Binder variants against a DUF2218 domain-containing protein

The target is a DUF2218 domain-containing protein from Pseudomonadaceae, possibly a single domain of it. Its site combines a helical surface rich in arginine and histidine with loops that carry acidic residues.

Target sequence: MYRSTAHIVEQNPERLIKRLCNHWRHKFAVQLDEQGGVIELPLGRCSLRWGEGCLDAELQCADQQQLQRLQTVAADHLIRMAGDEPLSIDWQS

Starting minibinder, 92 residues: NKEPLSEKKVRKIADEAIELMREGKRRAFGDIMDNMNDSDKVLLMKLLIKRYKKSSGEERELVRKALLASKNMGLINSAIINKFKDDFKKIQ

In silico complex, binder last:
């Protein structure tokens, strides 16, 4: 199992996470609680938690090439939920 | 637990949406919509679609941007998107 994380500075992280969960809820299994959301994508698992002025993303999948694709998909969608405004997303493995 | 808005307030939000698109402030528009319940979002979509059909030039393009932002930024759920499926096809 391969894993990647990003700590993203964002003033309204709860709103972004809720928008993303709303966007994907009809296609994929989504669990949303008072601290974050978990989305089961075909590529792997995307876990998002909001904090004070930040969000933490964690990606898990079975394949390193799939992890790179999942990083791209997750980052692109977070940016879309932010109105296509830049987000600094640095994936760590 | 979002309180219903008056129809007058939703009309003001429609006007504000156009101004926010003019200023390139899609995130601010998203913040307003995130505070709306689903029935008020349906009314907002109806008002913006009506405005799109009646307008031309810059106003029409700004209304188009607000409608597309609503769909593309996850501000309305799939039930609402499907309710206006034909209108969204014409707008794109």
């Amino acid at each position: 199992m391969y894993r990647s994380t990003a700590h993203i500075v964002e003033q309204n992280p709860e709103r972004l996470i809720k928008r993303l969960c709303n966007h994907w809820r009809h296609k994929f299994a989504v669990q949303l609680d008072e601290q974050g959301g978990v989305i089961e994508l075909p590529l792997g698992r995307c876990s998002l938690r909001w904090g004070e002025g930040c969000l933490d993303a964690e990606l898990q999948c079975a394949d390193q090439q799939q992890l790179q694709r999942l990083q791209t998909v997750a980052a692109d969608h977070l940016i879309r939920m932010a109105g296509d405004e830049p987000l600094s997303i640095d994936w760590q493995s | 637990n979002k309180e219903p808005l008056s129809e007058k307030k939703v009309r003001k939000i429609a006007d504000e949406a156009i101004e926010l698109m003019r200023e390139g402030k899609r995130r601010a528009f998203g913040d307003i919509m995130d505070n709306m319940n689903d029935s008020d979002k349906v009314l907002l979509m109806k008002l913006l679609i009506k405005r799109y059909k009646k307008s031309s030039g810059e106003e029409r393009e700004l209304v188009r941007k607000a409608l597309l932002a609503s769909k593309n930024m996850g501000l309305i759920n799939s039930a609402i998107i499907n309710k206006f499926k034909d209108d969204f096809k014409k707008i794109q």

Target–binder complexes are modelled here, and every binding outcome is a prediction drawn from them rather than a measurement. Each variant is made from and compared with the running best, initially the starting design. Residues belong to the binder unless assigned to the target.

In p.Met73Trp + p.Gly74Val, the mutations replace a helix 4 methionine resting against target Gly83 and a loop glycine grazing target Arg19, His23 and Met81. The pair is expected to reduce affinity. No reliable bound arrangement emerges; the added bulk may not fit, but neither mutation can be singled out.

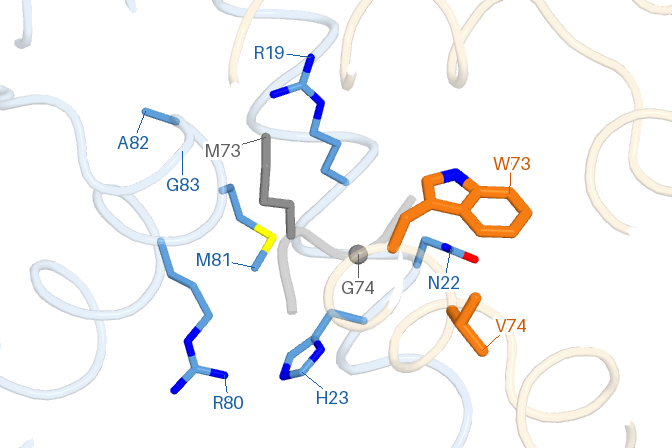
p.Met73Trp + p.Gly74Val overlaid on the earlier pose near target Arg19, His23, Met81 and Gly83, with old side chains gray, new ones orange and target residues blue. In every panel, a dashed line is a polar contact in that particular model; some don't hold up in repeat predictions, and the text doesn't count them.

Asn35 in helix 2 hydrogen-bonds to target Arg15. With p.Asn35Asp, the modelled interface improves greatly, and this variant becomes the running best. Asp35 forms a salt bridge with that arginine, and Gly30 gains a backbone hydrogen bond to target Arg19. Adding negative charge with little change in shape probably suits this basic patch.

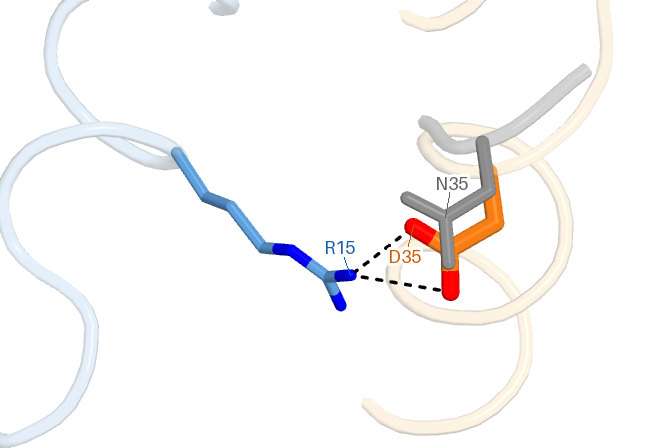
p.Asn35Asp beside target Arg15.

The variant p.Arg26Lys + p.Ser78Tyr alters helices 2 and 5. Arg26 lies against target Gly83, hydrogen-bonds to its backbone and pairs with target Asp84, while Ser78 touches target His26. The combination is expected to enhance affinity, and both mutations are carried forward. Lys26 keeps the packing and salt bridge without the hydrogen bond, and Tyr78 meets the same histidine. The aromatic ring may offer a broader contact, although the two contributions are not separated.

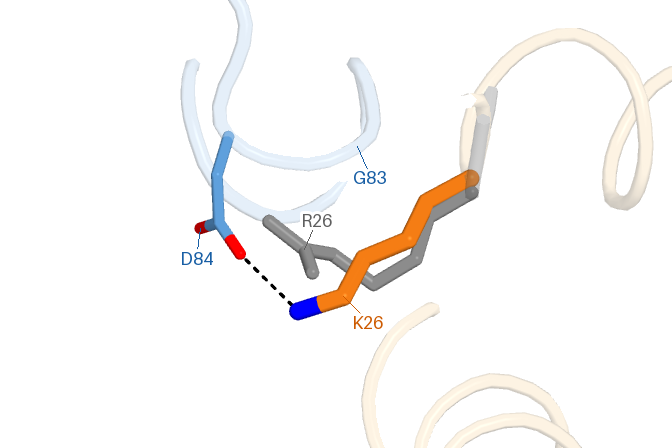
p.Arg26Lys beside target Gly83 and Asp84.

Met73 contacts target Gly83, and the loop backbone at Ile76 hydrogen-bonds to target Asn22. The modelled interface deteriorates with p.Met73Ser + p.Ile76Leu. Leu76 retains the bond, whereas Ser73 only brushes target Arg19, Arg80 and Met81. Lost methionine packing is a plausible cause, but the leucine may contribute.

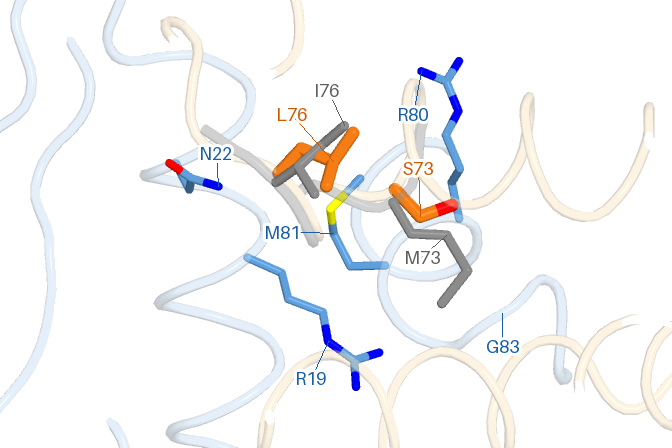
p.Met73Ser + p.Ile76Leu with target Asn22, Arg80, Met81 and Gly83.

The mutation p.Asp31Glu lengthens a helix 2 residue that forms salt bridges with target Arg15 and Arg19, and also meets the former through packing and a backbone hydrogen bond. It is expected to reduce affinity sharply. Glu31 bonds to target Asn12 instead, and the backbone bonds from Gly30, Gly74 and Ile76 disappear. Charge alone appears insufficient without the right reach.

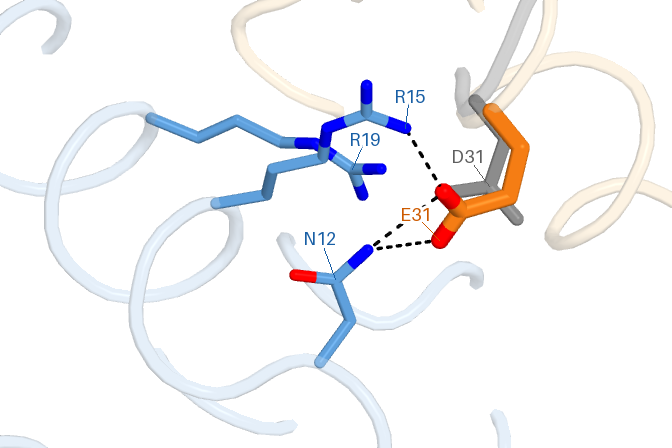
p.Asp31Glu with target Asn12, Arg15 and Arg19.

In p.Asn72Ser + p.Tyr78Ile, the original helix 4 asparagine skims target His23, Arg80 and Met81, and the tyrosine leans on target His26. Predicted affinity is about unchanged, and the running best stays. Both replacements keep those contacts, though Arg27 loses its salt bridge to target Glu85. Position 78 may therefore not require an aromatic ring.

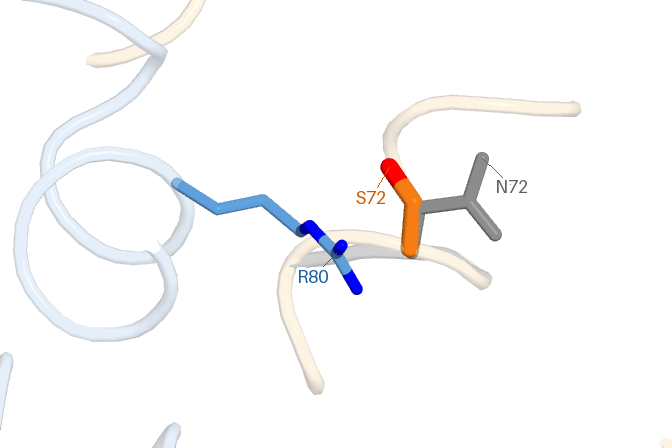
p.Asn72Ser beside target Arg80.

Arg27 in helix 2 pairs with target Glu10 and Glu85 and lies against target Ala82 and Glu85. The variant p.Arg27Phe + p.Met73Phe replaces it along with the methionine at target Gly83, and the modelled interface deteriorates severely. The binder cannot be placed reliably. Removing a positive charge beside acidic loops is a likely cost, though the effect of Phe73 is unresolved.

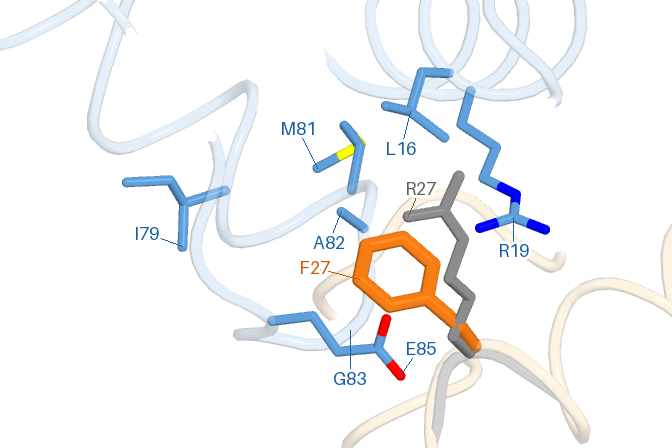
p.Arg27Phe overlaid on the earlier pose near target Ala82, Gly83 and Glu85.

The mutation p.Asp34Asn neutralizes a helix 2 residue that touches target Arg15 and forms a salt bridge with target Arg19. It is expected to reduce affinity greatly. No dependable complex results, and the similar size of asparagine suggests that the charge matters.

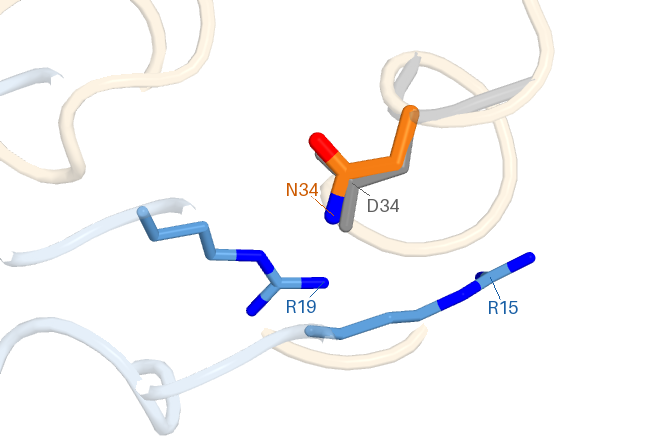
p.Asp34Asn overlaid on the earlier pose near target Arg15 and Arg19.

In the running best, the Gly74 backbone hydrogen-bonds to target Asn22. With p.Gly74Ser, the modelled interface deteriorates markedly, leaving the binding mode uncertain. The loop may need glycine's small size or conformational freedom, consistent with the earlier variant containing Val74.

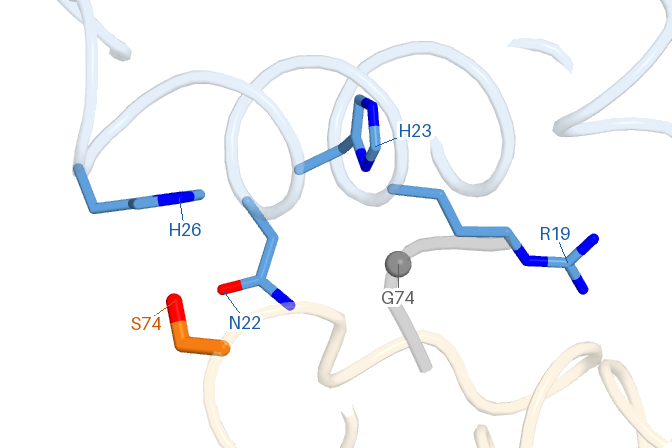
p.Gly74Ser overlaid on the earlier pose near target Arg19, Asn22 and His23.

The loop residue replaced in p.Asn77Gly makes only a glancing contact with target Asn22. This mutation is expected to reduce affinity substantially. Gly77 remains peripheral, while Arg27 loses packing against target Ala82 and Asp31 against target Arg15. The local contacts do not explain the result; a more flexible loop is one possibility.

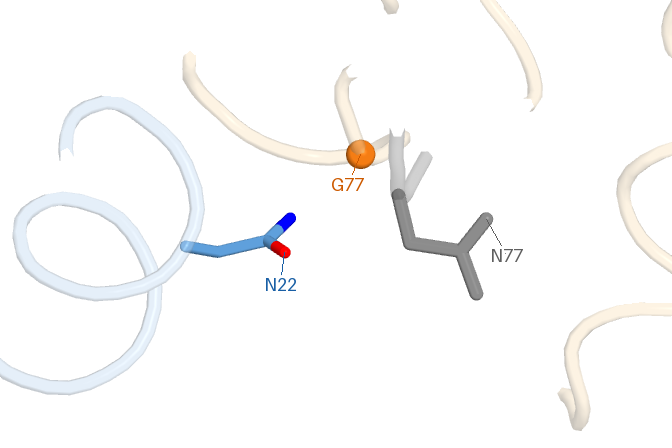
p.Asn77Gly beside target Asn22.

The variant p.Asp31Glu + p.Ile76Val changes the aspartate bridging target Arg15 and Arg19 and the loop residue bonded to target Asn22. The modelled interface deteriorates greatly. Glu31 again turns to target Asn12, Val76 has no stable contact, and Gly30 and Gly74 lose their backbone bonds. Given its effect alone, Glu31 could account for the decline.

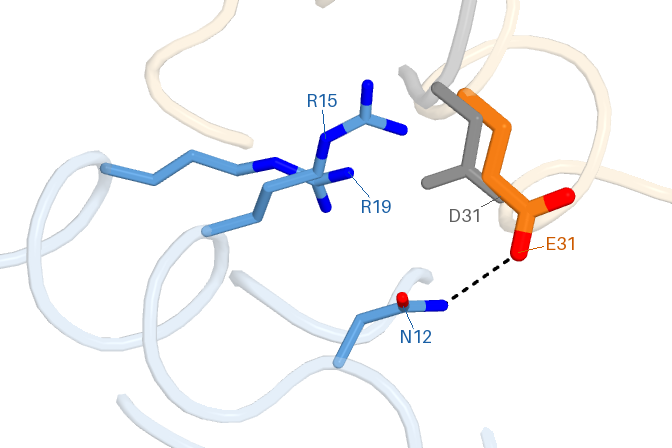
p.Asp31Glu in the double variant, with target Asn12, Arg15 and Arg19.

Arg27 forms salt bridges with target Glu10 and Glu85, as Asp35 does with target Arg15. Changing both through p.Arg27Lys + p.Asp35Pro is expected to reduce affinity strongly. Lys27 touches target Glu85 and makes a backbone hydrogen bond to target Asp84, but lacks the bridges. Pro35 has no lasting contact, and Lys26 loses its salt bridge too. Lost charge pairing probably contributes, and proline may also distort helix 2.

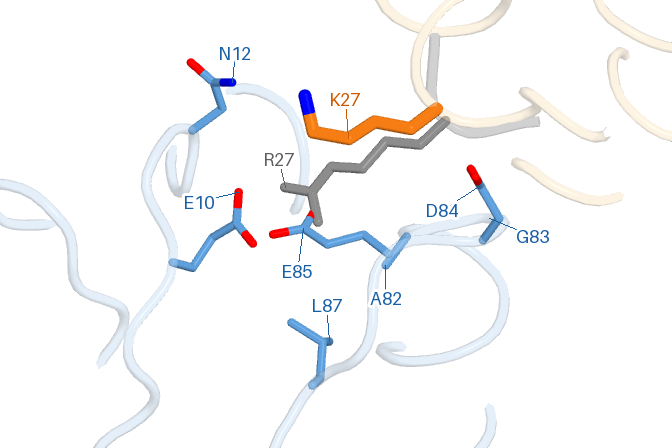
p.Arg27Lys with target Glu10, Ala82, Asp84 and Glu85.

In p.Asp31Tyr + p.Tyr78Glu, the original residues engage the target's Arg15–Arg19 pair and its His26, respectively. The modelled interface deteriorates sharply. Tyr31 rests against target Asn12 and Arg15 and hydrogen-bonds to the former, while Glu78 still touches the histidine. Loss of the Asp31 salt bridges is a likely factor, though Glu78 is not tested alone.

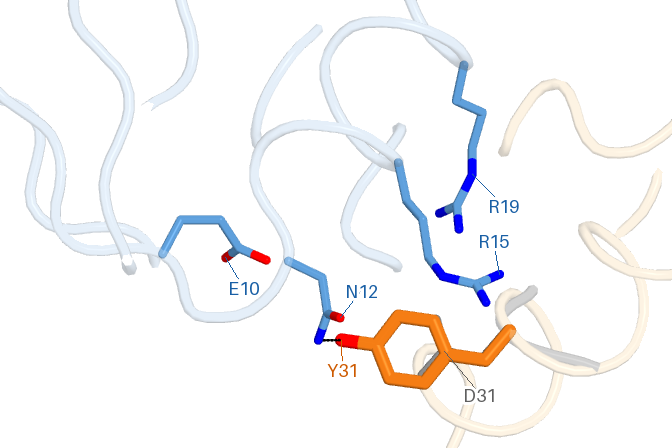
p.Asp31Tyr with target Asn12, Arg15 and Arg19.

Asn72 lightly contacts target His23, Arg80 and Met81, next to Met73 on target Gly83. The variant p.Asn72Glu + p.Met73Asn is expected to reduce affinity greatly. Both new residues form backbone-mediated hydrogen bonds with target Arg80, and Asn77 and Tyr78 gain contacts with target histidines. However, Lys26 and Arg27 lose packing against target Gly83 and Ala82, suggesting that the new contacts come at the expense of helix 2.

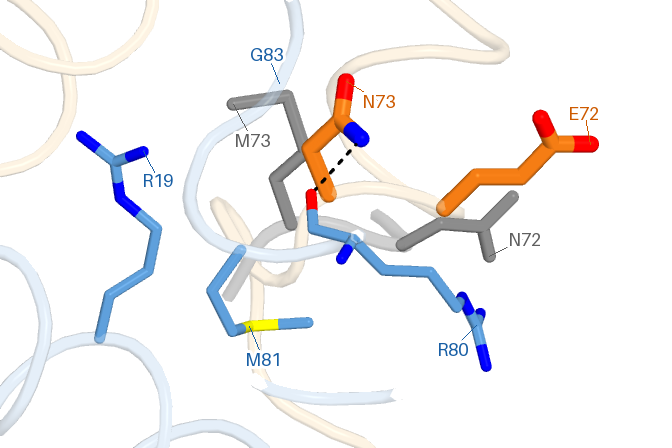
p.Asn72Glu + p.Met73Asn with target Arg80, Met81 and Gly83.

The mutation p.Asp34Glu extends the acid that touches target Arg15 and pairs with target Arg19. The modelled interface deteriorates substantially. Glu34 preserves both contacts, but Gly30 and Gly74 lose their backbone bonds and Asp31 loses packing against target Arg15. Accommodating the longer side chain may displace the surrounding interface.

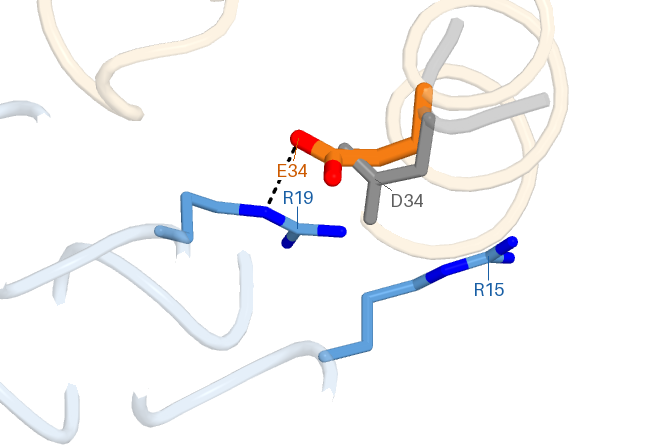
p.Asp34Glu with target Arg15 and Arg19.

With p.Asp31Gln + p.Met73Phe, the mutations fall on the aspartate paired with target Arg15 and Arg19 and the methionine against target Gly83. Together they are expected to reduce affinity severely. No trustworthy arrangement is available to interpret, but the outcome agrees with other variants that replace either residue.

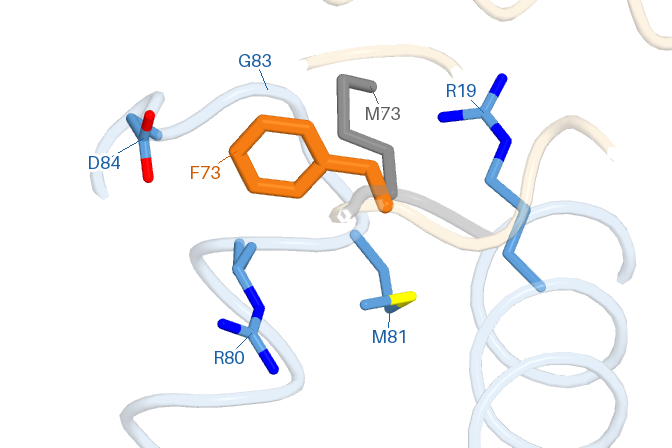
p.Met73Phe overlaid on the earlier pose near target Arg80, Met81 and Gly83.

Ile76 meets target Asn22 through its backbone. Under p.Ile76Gln, the modelled interface deteriorates markedly. Gln76 lies against target Arg19, Asn22 and His23, but Gly74 loses its hydrogen bond and Leu75 its packing against target Arg19. Arg27 also approaches that like-charged arginine. Isoleucine may serve mainly to hold the loop in shape.

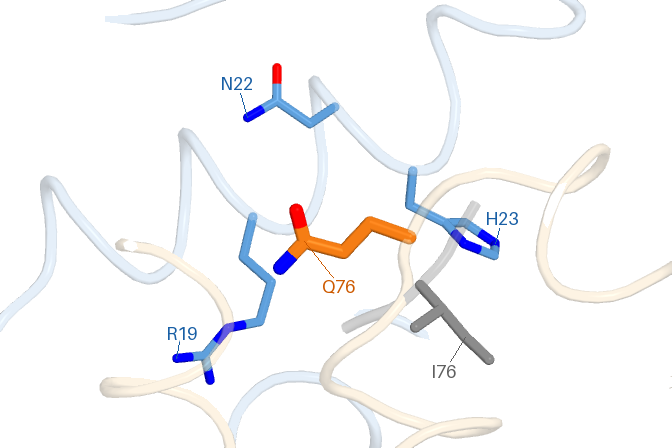
p.Ile76Gln near target Arg19, Asn22 and His23, with the old binder overlaid on the new pose.

The mutation p.Asp34Gln puts a longer, neutral amide in place of the acid contacting target Arg15 and Arg19. It is expected to reduce affinity greatly. Gln34 packs against and hydrogen-bonds to both arginines, but its salt bridge is gone, and Asp31 loses its bridge and packing with target Arg15. Neutral hydrogen bonds seem a poor substitute for a short acid here.

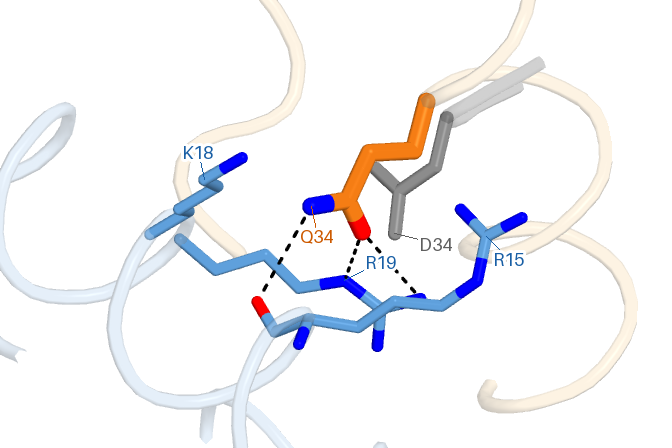
p.Asp34Gln with target Arg15, Lys18 and Arg19.

Gly30 in helix 2 makes a backbone hydrogen bond to target Arg19. With p.Gly30Ala, expected affinity holds roughly level, and the running best is retained. Ala30 only grazes target Arg15 and Arg19, and Arg27 moves near the latter. The Gly30 bond thus appears dispensable, so its loss alone is unlikely to explain the earlier declines.

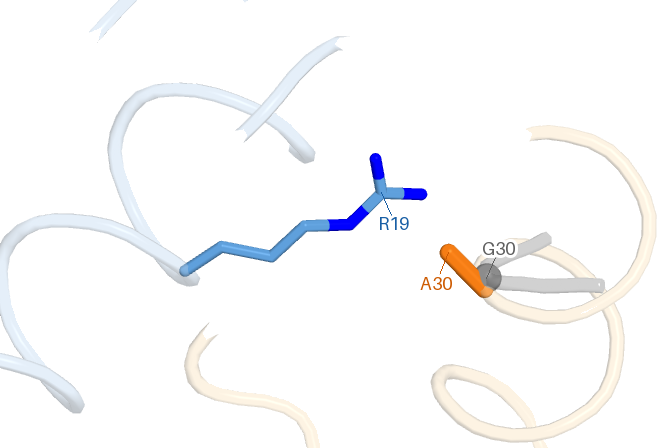
p.Gly30Ala beside target Arg19.

The best design overall carries p.Arg26Lys + p.Asn35Asp + p.Ser78Tyr. Its interface is modelled with confidence, and these mutations together are expected to enhance affinity greatly over the start.

Final sequence: NKEPLSEKKVRKIADEAIELMREGKKRAFGDIMDDMNDSDKVLLMKLLIKRYKKSSGEERELVRKALLASKNMGLINYAIINKFKDDFKKIQ

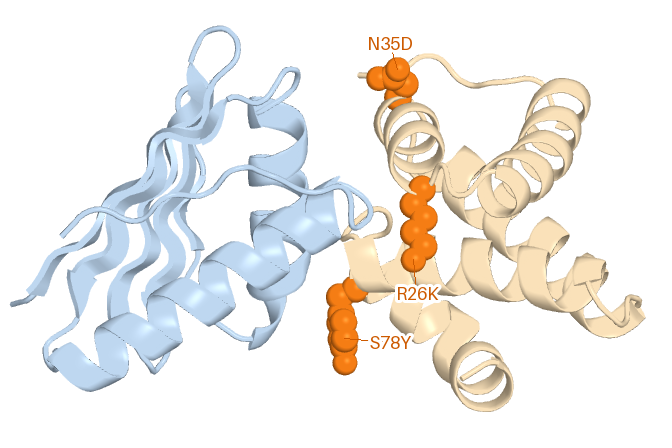
The whole final complex, with the target pale blue, the binder pale orange and side chains that differ from the start as orange spheres.

The predictions favor a binder whose helix 2 matches the target's charges at the right distance. Aspartates at 31, 34 and 35 engage the target's Arg15–Arg19 patch, while Lys26 pairs with target Asp84 and Arg27 with target Glu10 and Glu85. Beyond that helix, they favor Met73 against target Gly83 and an intact Gly74–Leu75–Ile76–Asn77 loop, which offers backbone bonds to target Asn22 and leucine packing to target Arg19. Position 78 suits tyrosine, or possibly isoleucine, against target His26, and positions 30 and 72 appear to tolerate small replacements. The predictions argue against lengthening or neutralizing Asp31 or Asp34 and against disturbing the loop. On the less direct evidence of paired mutations, they also disfavor replacing Arg27 or Met73, or placing proline at 35.